Target, the sulfurtransferase complex subunit TusB from bacteria: MAMLHIVNKSPFERVAFESCLNHASAGDSILMIEDAAVGAVKNTRFSESIEAALKDKSVYVLSGDLAARGLSEDRIITGVTAVDYAGFVDLTVDNDTTQSWL

Starting antibody Fv, with its heavy (H:) and light (L:) chains each numbered sequentially: VH: QVQLVQSGAEVKKPGSSVKVSCKASGGNLRFSRISWVRQAPGQGLEWMGGIIFIGNAGNYAQKFQGRVTITADESTSTAYMELSSLRSEDTAVYYCARHLQQESGNTIRTTNALGIWGQGTTVTVSS VL: QSALTQPASVSASPGQSITISCTGTSSDIGDLKYVSWYQQHPGKAPKLLIFDVSKRPSGVSHRFSGSKSGNTASLTISGLQAEDEADYYCASRGKKGSIVFGTGTKVTVL

Structure prediction before any mutation:
């Protein structure tokens, strides 16, 4: 059964995001919100980890958190999906359980 | 300790609306899921809908789609349920309930179980 | 999404054990591990007894246990006490993140 993982801390400052990627199973969804949104950007030292996750997981970023940080959607990693709050709600009801990474 | 305190009893006429509040205190509220459950006199429990506390839109049972609106205000730690176009069969006790969370190290898992319940709000719909 | 089926009532004497069944389908009980059980005394809000089929939250007596086989979940109350006289509801996950409750069981302590 699929799990929604929610990460709110920057992968450049905290290990929680890396721990999430290491524990998520194939078919799971990962949603980056708040400061974790910076992890969705192309051409960083973290991009390879997201690209690897995309092979068997769905990866999302909250569009409002990108905009709040001055990041346009054309700068995010190919395959990562930007969602609004309606899409956030859909993810929470479309997955069996939710796990938040602090 | 986590508590949910609901607004007081209401008497409403058919066709009107009611909005019940549910003030949360204690615990980690940011990613909490709140559900609304009602119970008509002498009847069982009926799920109406829910919301993640920081969200701006809820999900609803099909029976209530179009009549129920669930919202949350993180700044006041309060969830709301509004039911419109009231009928006599909407007479019930309305509960808010917070989904049980399991904390483990740096993670919080939100379960499908309703761990903490408000005291209930009696809504009576009569002419 | 139909309610989960429970017996209307169960009774036993103090000290005995009882089991309450909760029957659904493969899509709500059989294939899922999200069954929960609630106790409700008259005039009171429900109280969570069991989650994730068999787990007890902190503060719930070990006299309450849960299990599942096929499309049927079960709550067992061992060492029945007078205060166990209440209504009991099962619940599971339904479509689109909904919660489906059982029909409820009144437990009478004789």
């Amino acid at each position: 059964m699929a799990m929604l993982h929610i990460v709110n801390k920057s992968p450049f400052e905290r290990v929680a995001f890396e721990s999430c990627l290491n524990h998520a199973s194939a078919g799971d969804s990962i949603l980056m919100i708040e400061d974790a949104a910076v992890g969705a950007v192309k051409n960083t030292r973290f991009s390879e980890s997201i690209e690897a996750a995309l092979k068997d997981k769905s990866v999302y970023v909250l569009s409002g958190d990108l905009a709040a940080r001055g990041l346009s959607e054309d700068r995010i990693i190919t395959g990562v999906t930007a969602v609004d709050y309606a899409g956030f709600v859909d993810l929470t009801v479309d997955n069996d359980t939710t796990q938040s990474w602090l | 300790q986590v508590q949910l305190v609901q607004s007081g009893a209401e008497v409403k006429k058919p066709g009107s609306s009611v909005k019940v509040s549910c003030k949360a205190s204690g615990g980690n509220l940011r990613f909490s899921r709140i559900s609304w459950v009602r119970q008509a006199p002498g009847q069982g429990l009926e799920w109406m809908g829910g919301i993640i506390f920081i969200g701006n839109a809820g999900n609803y049972a099909q029976k209530f789609q179009g009549r129920v609106t669930i919202t949350a205000d993180e700044s006041t730690s309060t969830a709301y349920m509004e039911l419109s176009s009231l009928r006599s069969e909407d007479t019930a006790v309305y509960y808010c309930a917070r989904h049980l969370q399991q904390e483990s190290g740096n993670t919080i898992r939100t379960t499908n179980a309703l761990g903490i319940w408000g005291q209930g709000t009696t809504v009576t719909v009569s002419s | 999404q139909s309610a989960l089926t429970q017996p209307a009532s169960v009774s036993a004497s103090p000290g005995q054990s009882i089991t309450i069944s909760c029957t659904g389908t493969s899509s709500d009980i059989g294939d899922l591990k999200y069954v929960s059980w609630y106790q409700q005394h008259p005039g009171k809000a429900p109280k969570l007894l069991i989650f994730d089929v068999s787990k007890r939250p902190s503060g719930v007596s070990h006299r309450f246990s849960g299990s599942k086989s096929g499309n049927t979940a079960s709550l067992t109350i061992s060492g029945l006490q007078a205060e166990d006289e209440a209504d009991y509801y099962c619940a599971s996950r339904g479509k689109k993140g909904s919660i489906v409750f059982g029909t409820g069981t009144k437990v009478t302590v004789l």

All structures and binding outcomes described here came from computation, and none was measured.

## Variant 1: CDR-H1 and CDR-L3

The first variant was H:F31K/L:G97I. H:Phe31 packed against target Ile6, Ile33 and Ser100, while L:Gly97 only grazed target Val93. (Residues without a chain prefix belong to the target throughout.) Introduced into the starting design, the pair produced a large loss in predicted binding.

The model could not place the variant reliably. Putting a charged lysine against two isoleucines was a plausible cause, but a bulky replacement for the glycine could also have disturbed CDR-L3. The starting design remained the running best.

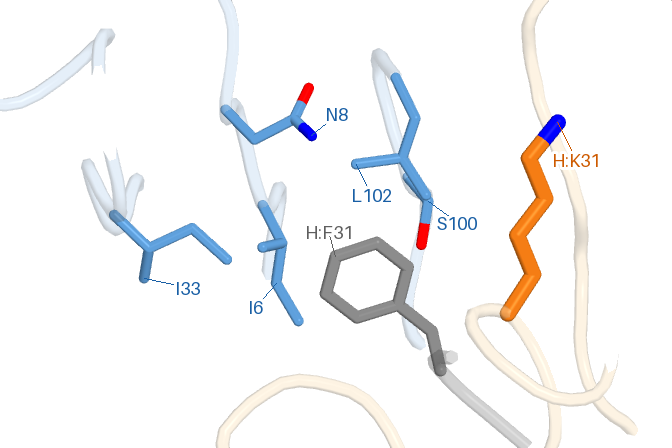
H:F31K near target Ile6, Ile33 and Ser100, with the old side chain in gray, the new one in orange and target residues in blue. In every panel, a dashed line is a polar contact in that particular model; only those that persist from model to model count as bonds in the text.

## Variant 2: CDR-H2

H:G55Y put an aromatic ring on a glycine that lay in light contact with Tyr85, a helical residue of the target. The variant was predicted to associate with the target far less readily than the running best.

No dependable pose emerged, so there were no new contacts to explain the loss. The result showed only that tyrosine did not suit this position with the rest of the starting sequence unchanged, and the substitution was set aside.

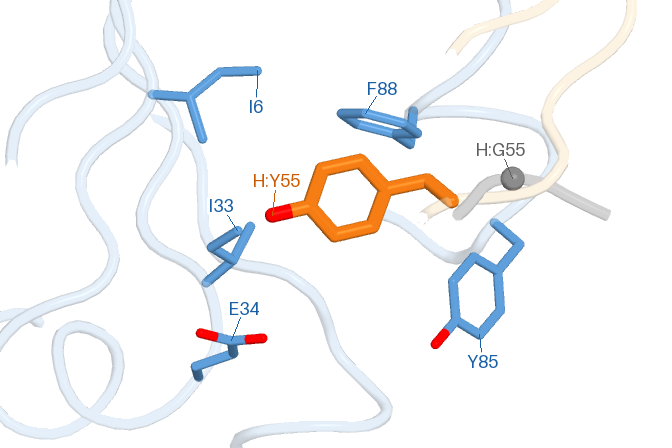
H:G55Y with target Ile33, Tyr85 and Phe88.

## Variant 3: CDR-H2

H:N56I changed the next residue, an asparagine that also brushed Tyr85. The H:N56I variant was a weaker binder than the running best in the prediction.

Its placement on the target was again uncertain. Asparagine tolerates turn conformations that β-branched isoleucine adopts poorly, so the cost may have lain in the shape of the loop. The asparagine stayed.

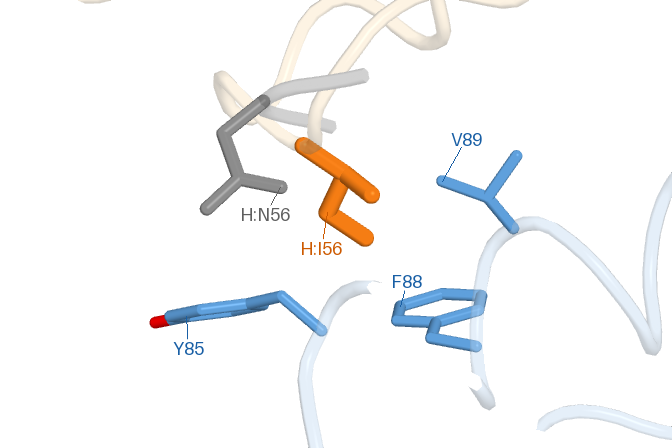
H:N56I beside target Tyr85, Phe88 and Val89.

## Variant 4: CDR-H2, CDR-H3 and CDR-L1

H:G55Y returned as part of H:G55Y/H:R109T/L:Y34F. Beforehand, H:Gly55 skimmed Tyr85, H:Arg109 lay loosely along the target strand from Thr97 to Gln99, and L:Tyr34 packed on Asp96 and Thr97. Together, the substitutions pushed predicted binding upward.

H:Tyr55 settled against Ile33, Leu62, Tyr85 and Phe88 and hydrogen-bonded to Asp65, a good match for a hydrophobic ring with a polar tip. Nearby, H:Ala57 gained packing on Phe88. H:Thr109 stayed as loosely engaged as the arginine, and L:Phe34 packed on Met1 and Asp96.

Since H:G55Y alone had lost heavily, the tyrosine apparently needed one or both companions, though the contacts did not show why. All three were carried forward as the new running best.

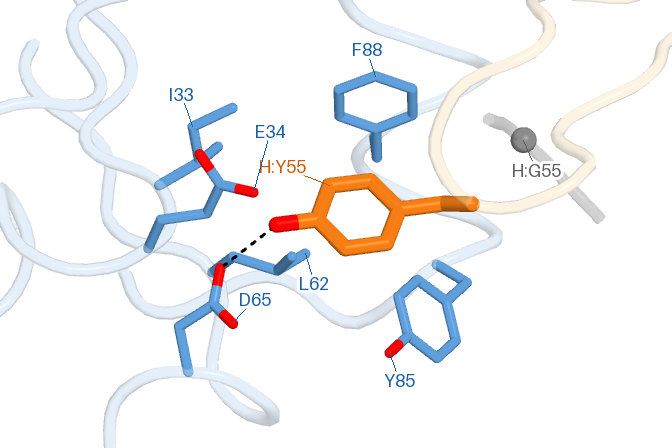
H:G55Y among target Ile33, Leu62, Asp65, Tyr85 and Phe88.

## Variant 5: CDR-H3

H:N106E altered a residue whose backbone hydrogen-bonded to the backbone of Leu102, the target's C-terminal residue. With the glutamate in place, the binder was predicted to hold the target about as before.

The backbone bond survived. Because that interaction did not use the side chain, the position probably had room for different polar residues. The running best kept its asparagine.

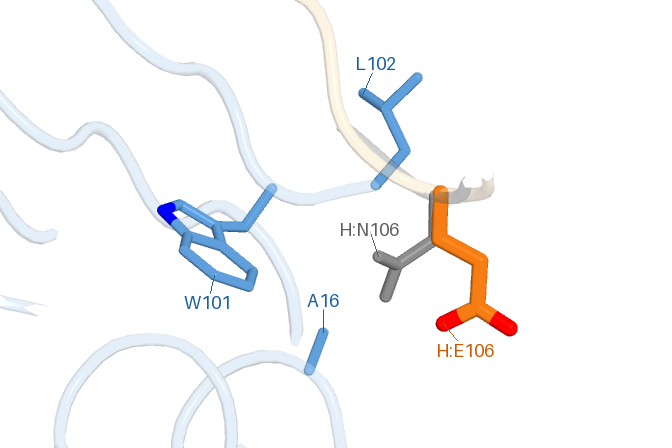
H:N106E near target Trp101 and Leu102.

## Variant 6: CDR-H1, CDR-H2 and CDR-L1

H:R33I/H:G58A/L:F34Y combined two new substitutions with a reversion. H:Arg33 hydrogen-bonded to the backbone of Thr92, H:Gly58 just reached Val89, and L:Phe34 packed on Met1 and Asp96. The set was expected to leave the binder holding the target much less tightly.

The complex could not be modelled with confidence. Isoleucine could not supply the arginine's hydrogen bond, alanine may have constrained CDR-H2, and the restored tyrosine may have undone part of variant 4. These possibilities could not be separated, and none of the substitutions was kept.

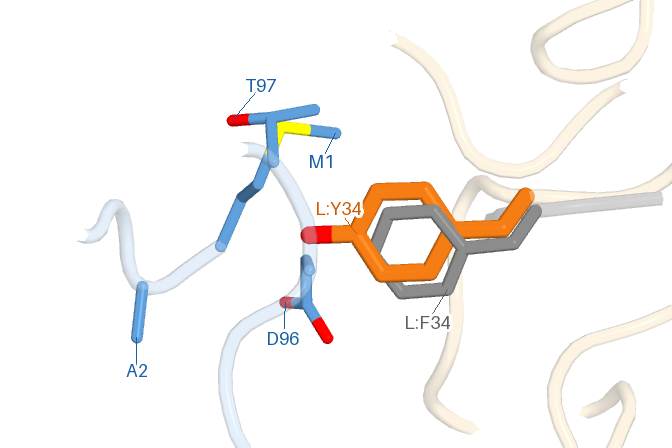
L:F34Y near target Met1, Asp96 and Thr97, with the variant laid onto the earlier design's pose.

## Variant 7: CDR-L1

L:L32F enlarged a leucine that had packed on Met1 in the starting design but by now had no consistent target contact. Added to the running best, it produced a gain in predicted binding.

The phenylalanine itself only brushed Asp96. Elsewhere, H:Arg33 gained packing on Val93 and H:Asn112 formed a backbone-to-backbone hydrogen bond with Asp96, while H:Tyr55 lost Ile33 and H:Asn59 lost Val93. The benefit may therefore have come from a small change in how the Fv sat on the target. This variant became the running best.

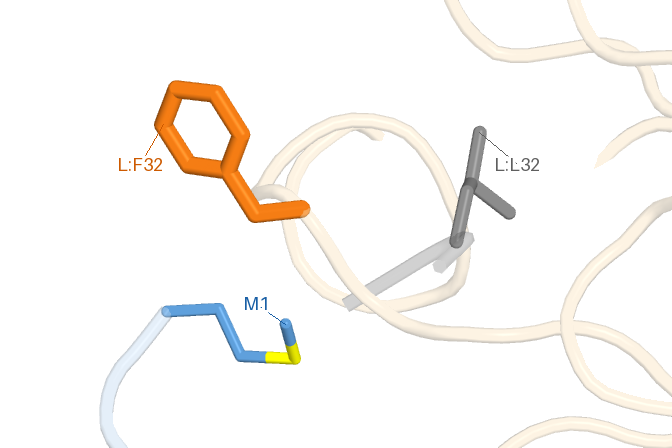
L:L32F with target Met1, the old binder laid onto the new pose.

## Variant 8: CDR-H1 and CDR-H2

In H:R30L/H:I52M, the outgoing H:Arg30 formed a salt bridge with Glu34, and H:Ile52 packed on Phe88 and Thr92 of the target helix. The variant was modelled as associating less readily than the running best.

H:Leu30 could form no salt bridge and made only glancing contact with Asn8. H:Met52 kept Thr92 but lost Phe88. Either loss could have accounted for the decline, and new packing of H:Phe31 on Ile6 evidently did not compensate. Both original residues were retained.

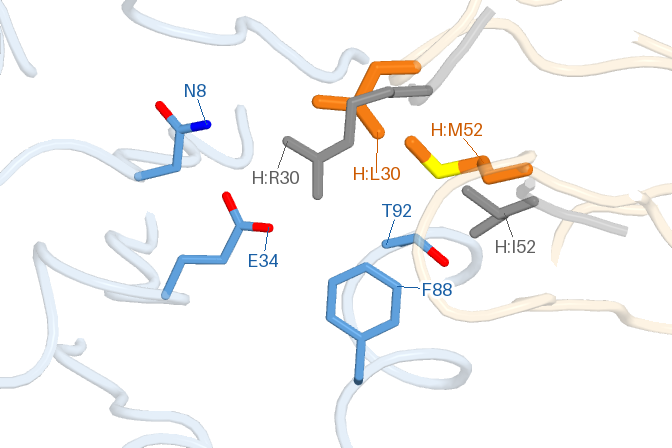
H:R30L/H:I52M with target Asn8, Glu34, Phe88 and Thr92.

## Variant 9: CDR-H3 and CDR-L2

Next came H:T111G/H:N112Q/L:P57A. H:Thr111 lightly touched Asp96, H:Asn112 shared a backbone hydrogen bond with it, and L:Pro57 had no regular contact with the target. The prediction made this variant a far weaker binder than the running best.

H:Gly111 lost contact, H:Gln112 merely grazed Asn95 and Asp96, and L:Ala57 remained unengaged. Packing also disappeared between H:Phe31 and Ile33, H:Arg33 and Val93, and H:Ile52 and Phe88, although other contacts appeared. A flexible glycine beside a lengthened amide may have loosened this end of CDR-H3, but no substitution was isolated. The set was dropped.

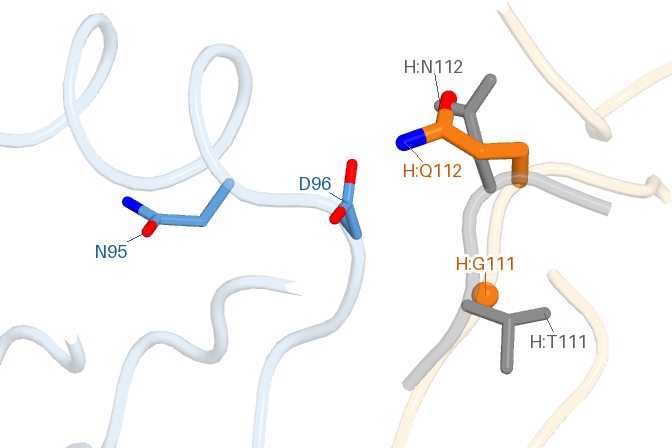
H:T111G/H:N112Q beside target Asn95 and Asp96.

## Variant 10: CDR-H2, CDR-H3 and CDR-L1

H:G58P/H:N106S/L:F32L replaced a glycine at the edge of Val89, the asparagine backbone-bonded to Leu102, and the phenylalanine that brushed Asp96. The combination pushed computed binding downward.

H:Pro58 still skimmed Val89, and H:Ser106 kept the backbone bond, as glutamate had. L:Leu32 made no lasting contact, and the packing of H:Arg33 on Val93 that had arrived with variant 7 was lost. Reversing that earlier gain was a likely contributor, though strain from the proline could not be excluded. The running best was unchanged.

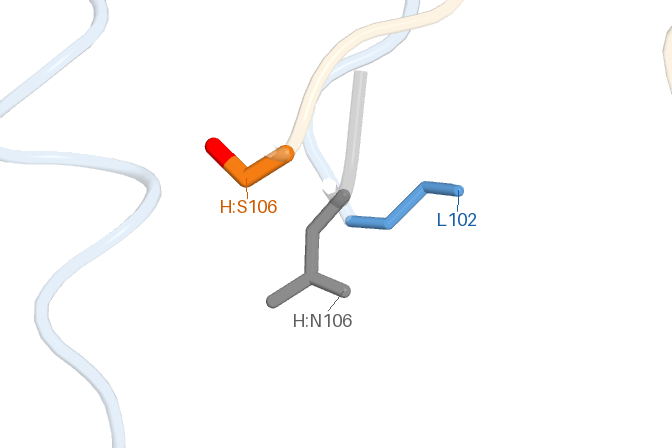
H:N106S next to target Leu102.

## Variant 11: CDR-H3

H:G105P changed a glycine with no persistent target contact, just before the stretch of CDR-H3 that paired with the target's terminal strand. Once the proline was introduced, the binder was predicted to bind more tightly.

H:Pro105 made only slight contact with Leu102. H:Thr109 gained a hydrogen bond to Gln99, H:Tyr55 recovered Ile33 and H:Asn59 packed on Val89, while H:Phe31 lost Leu102. Proline restricts the backbone, so it probably helped hold the loop in a shape suited to strand pairing. It joined the running best.

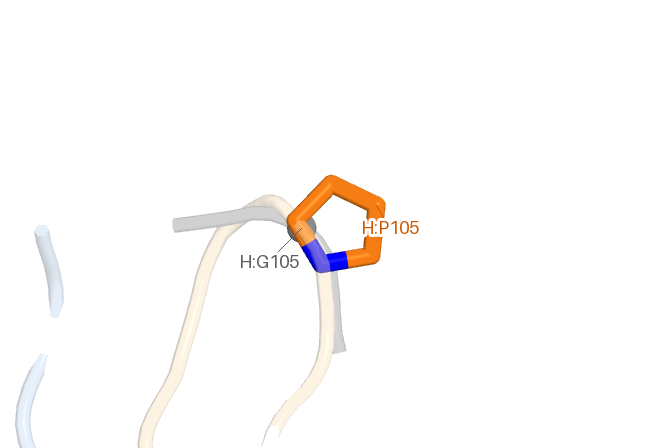
H:G105P, with no target residue close enough to be drawn.

## Variant 12: CDR-L1

L:G30E added a negative charge at a position with no stable contact with the target. By the model's estimate, it left the binder binding less tightly.

The glutamate found no partner either. H:Ile52 lost Phe88 and H:Asn112 lost a hydrogen bond to Asp96, while H:Asn59 shifted from Val89 to Val93 and L:Arg93 gained contacts with Val93 and Asp96. The effect seemed indirect, perhaps an altered loop shape or repulsion from the target's acidic Asp94 and Asp96. The glycine stayed.

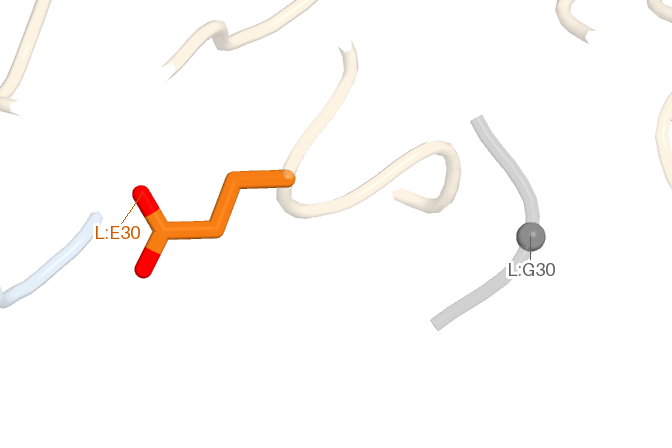
L:G30E with the old binder laid onto the new pose and no target residue near enough to be drawn.

## Variant 13: CDR-H1 and CDR-L3

H:F31G/H:R33G/L:R93Y changed three interface residues. H:Phe31 packed on Ile33 and Ser100, and H:Arg33 on Thr92. L:Arg93 packed on Asp94, hydrogen-bonded to its backbone and formed a salt bridge with Asp96. Introduced into the running best, the set produced a large predicted loss in binding.

H:Gly31 scarcely reached Ser100, H:Gly33 lost contact, and L:Tyr93 only packed on Asp96. CDR-H2 also suffered, as H:Ile54 and H:Ala57 lost Phe88 and H:Tyr55 lost its bond to Asp65. Stripping away packing surface and charge pairing together probably explained the size of the loss, though each substitution's share was unknown. None was carried forward.

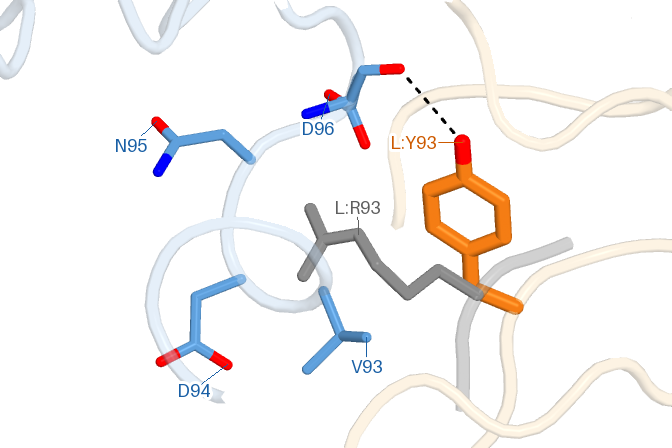
L:R93Y with target Val93, Asp94, Asn95 and Asp96.

## Variant 14: CDR-H3

H:I108S replaced an isoleucine that hydrogen-bonded to Ser100, backbone to backbone, and packed on Leu102. The variant was computed to associate far less readily than the running best.

Serine preserved the backbone bond but lost the packing. Farther away, H:Asn59 lost Val89 and L:Arg93 shifted from Asp94 toward Asp96. This single substitution suggested that strand pairing alone was insufficient here: isoleucine both favors an extended backbone and offers a hydrophobic surface to Leu102. It was retained.

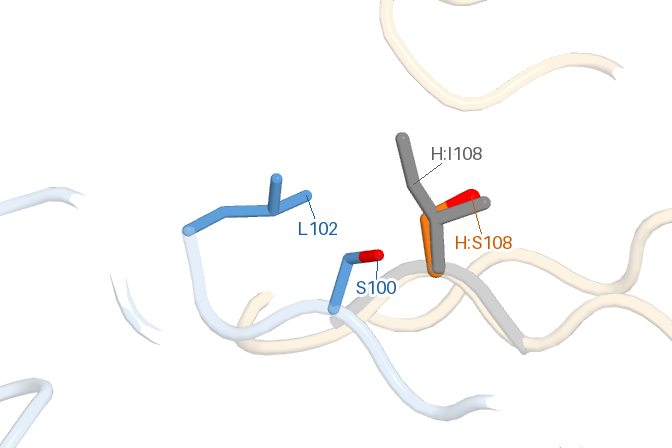
H:I108S with target Ser100 and Leu102.

## Variant 15: CDR-H3

H:P105F exchanged the proline, which lay just within reach of Leu102, for a large aromatic residue. The H:P105F variant was a weaker predicted binder than the running best.

The phenylalanine made no sustained contact, and H:Asn112 lost a hydrogen bond to Asp96. With proline outperforming both glycine and phenylalanine, backbone restraint looked more useful here than side-chain size. The proline stayed.

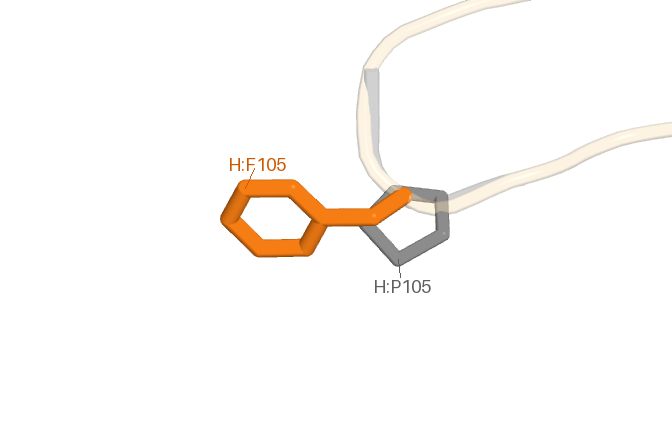
H:P105F, with no target residue within drawing range.

## Variant 16: CDR-L1

L:K33R/L:F34W changed adjacent residues. L:Lys33 brushed Met1 and Asp96, and L:Phe34 packed on both. The pair pushed modelled binding upward.

L:Arg33 hydrogen-bonded through its backbone to Asp96. L:Trp34 packed on Val93 and Asp96 and hydrogen-bonded to the Val93 backbone, which a phenylalanine side chain cannot do. L:Arg93 traded its backbone bond with Asp94 for a salt bridge, while H:Asn112 gave up its hydrogen bonds to Asp96. A closer light-chain fit at the end of the target helix probably outweighed those losses, though neither substitution was tested alone. Both were kept.

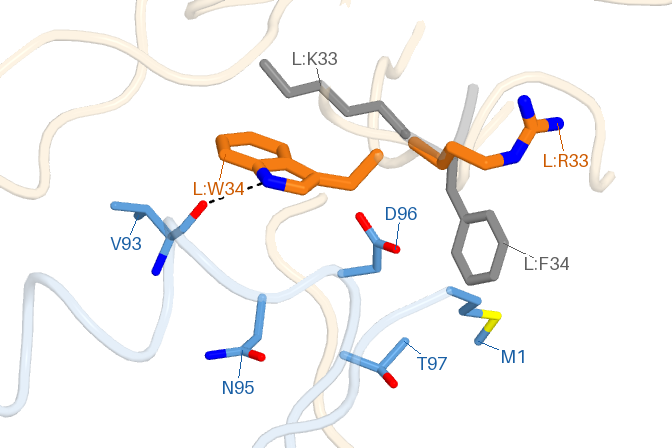
L:K33R/L:F34W near target Met1, Val93, Asn95, Asp96 and Thr97.

## The resulting design

Variant 16 was the best overall, with a confidently modelled interface and far stronger predicted binding than the starting design. It differed from the start by H:G55Y/H:G105P/H:R109T/L:L32F/L:K33R/L:Y34W.

Final sequence: VH: QVQLVQSGAEVKKPGSSVKVSCKASGGNLRFSRISWVRQAPGQGLEWMGGIIFIYNAGNYAQKFQGRVTITADESTSTAYMELSSLRSEDTAVYYCARHLQQESPNTITTTNALGIWGQGTTVTVSS VL: QSALTQPASVSASPGQSITISCTGTSSDIGDFRWVSWYQQHPGKAPKLLIFDVSKRPSGVSHRFSGSKSGNTASLTISGLQAEDEADYYCASRGKKGSIVFGTGTKVTVL

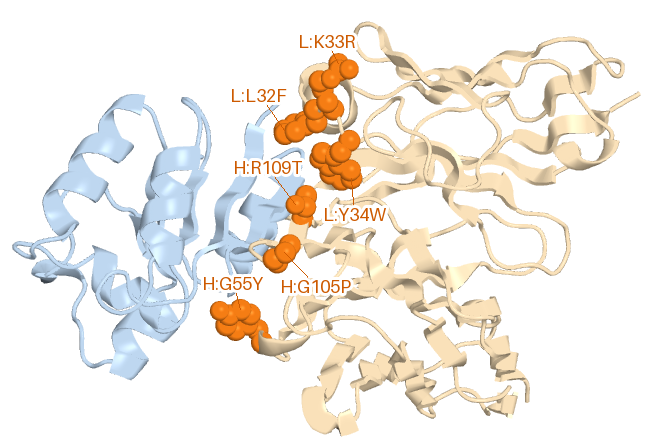
The whole final complex, with the target in pale blue, the binder in pale orange and the side chains that differ from the start as orange spheres.

## What the predictions favored

Along the target's terminal strand, the predictions favored an extended CDR-H3, with H:Asn106, H:Ile108 and H:Thr110 pairing through their backbones with Leu102, Ser100 and Thr98. The clearest side-chain requirements were hydrophobic bulk at H:108 and a restraining proline at H:105, whereas H:106 tolerated glutamate.

The surface formed by Ile33, Leu62, Tyr85 and Phe88 suited aromatic and aliphatic packing from H:Tyr55 and H:Ile52, although the tyrosine helped only in combination with other substitutions. In CDR-H1, the better designs kept H:Arg30 paired with Glu34, an aromatic ring at H:31 near Ser100, and H:Arg33 against Thr92. Around Val93, Asp94 and Asp96, the predictions favored light-chain aromatics and positive charge, supplied by L:Phe32, L:Trp34, L:Arg33 and L:Arg93.

The single substitutions argued against serine at H:108, phenylalanine at H:105, isoleucine at H:56 and glutamate at L:30. On the less specific evidence of combined variants, the predictions also disfavored removing H:Phe31 or the arginines at H:30, H:33 and L:93, replacing H:Gly58, and disturbing H:Thr111 and H:Asn112.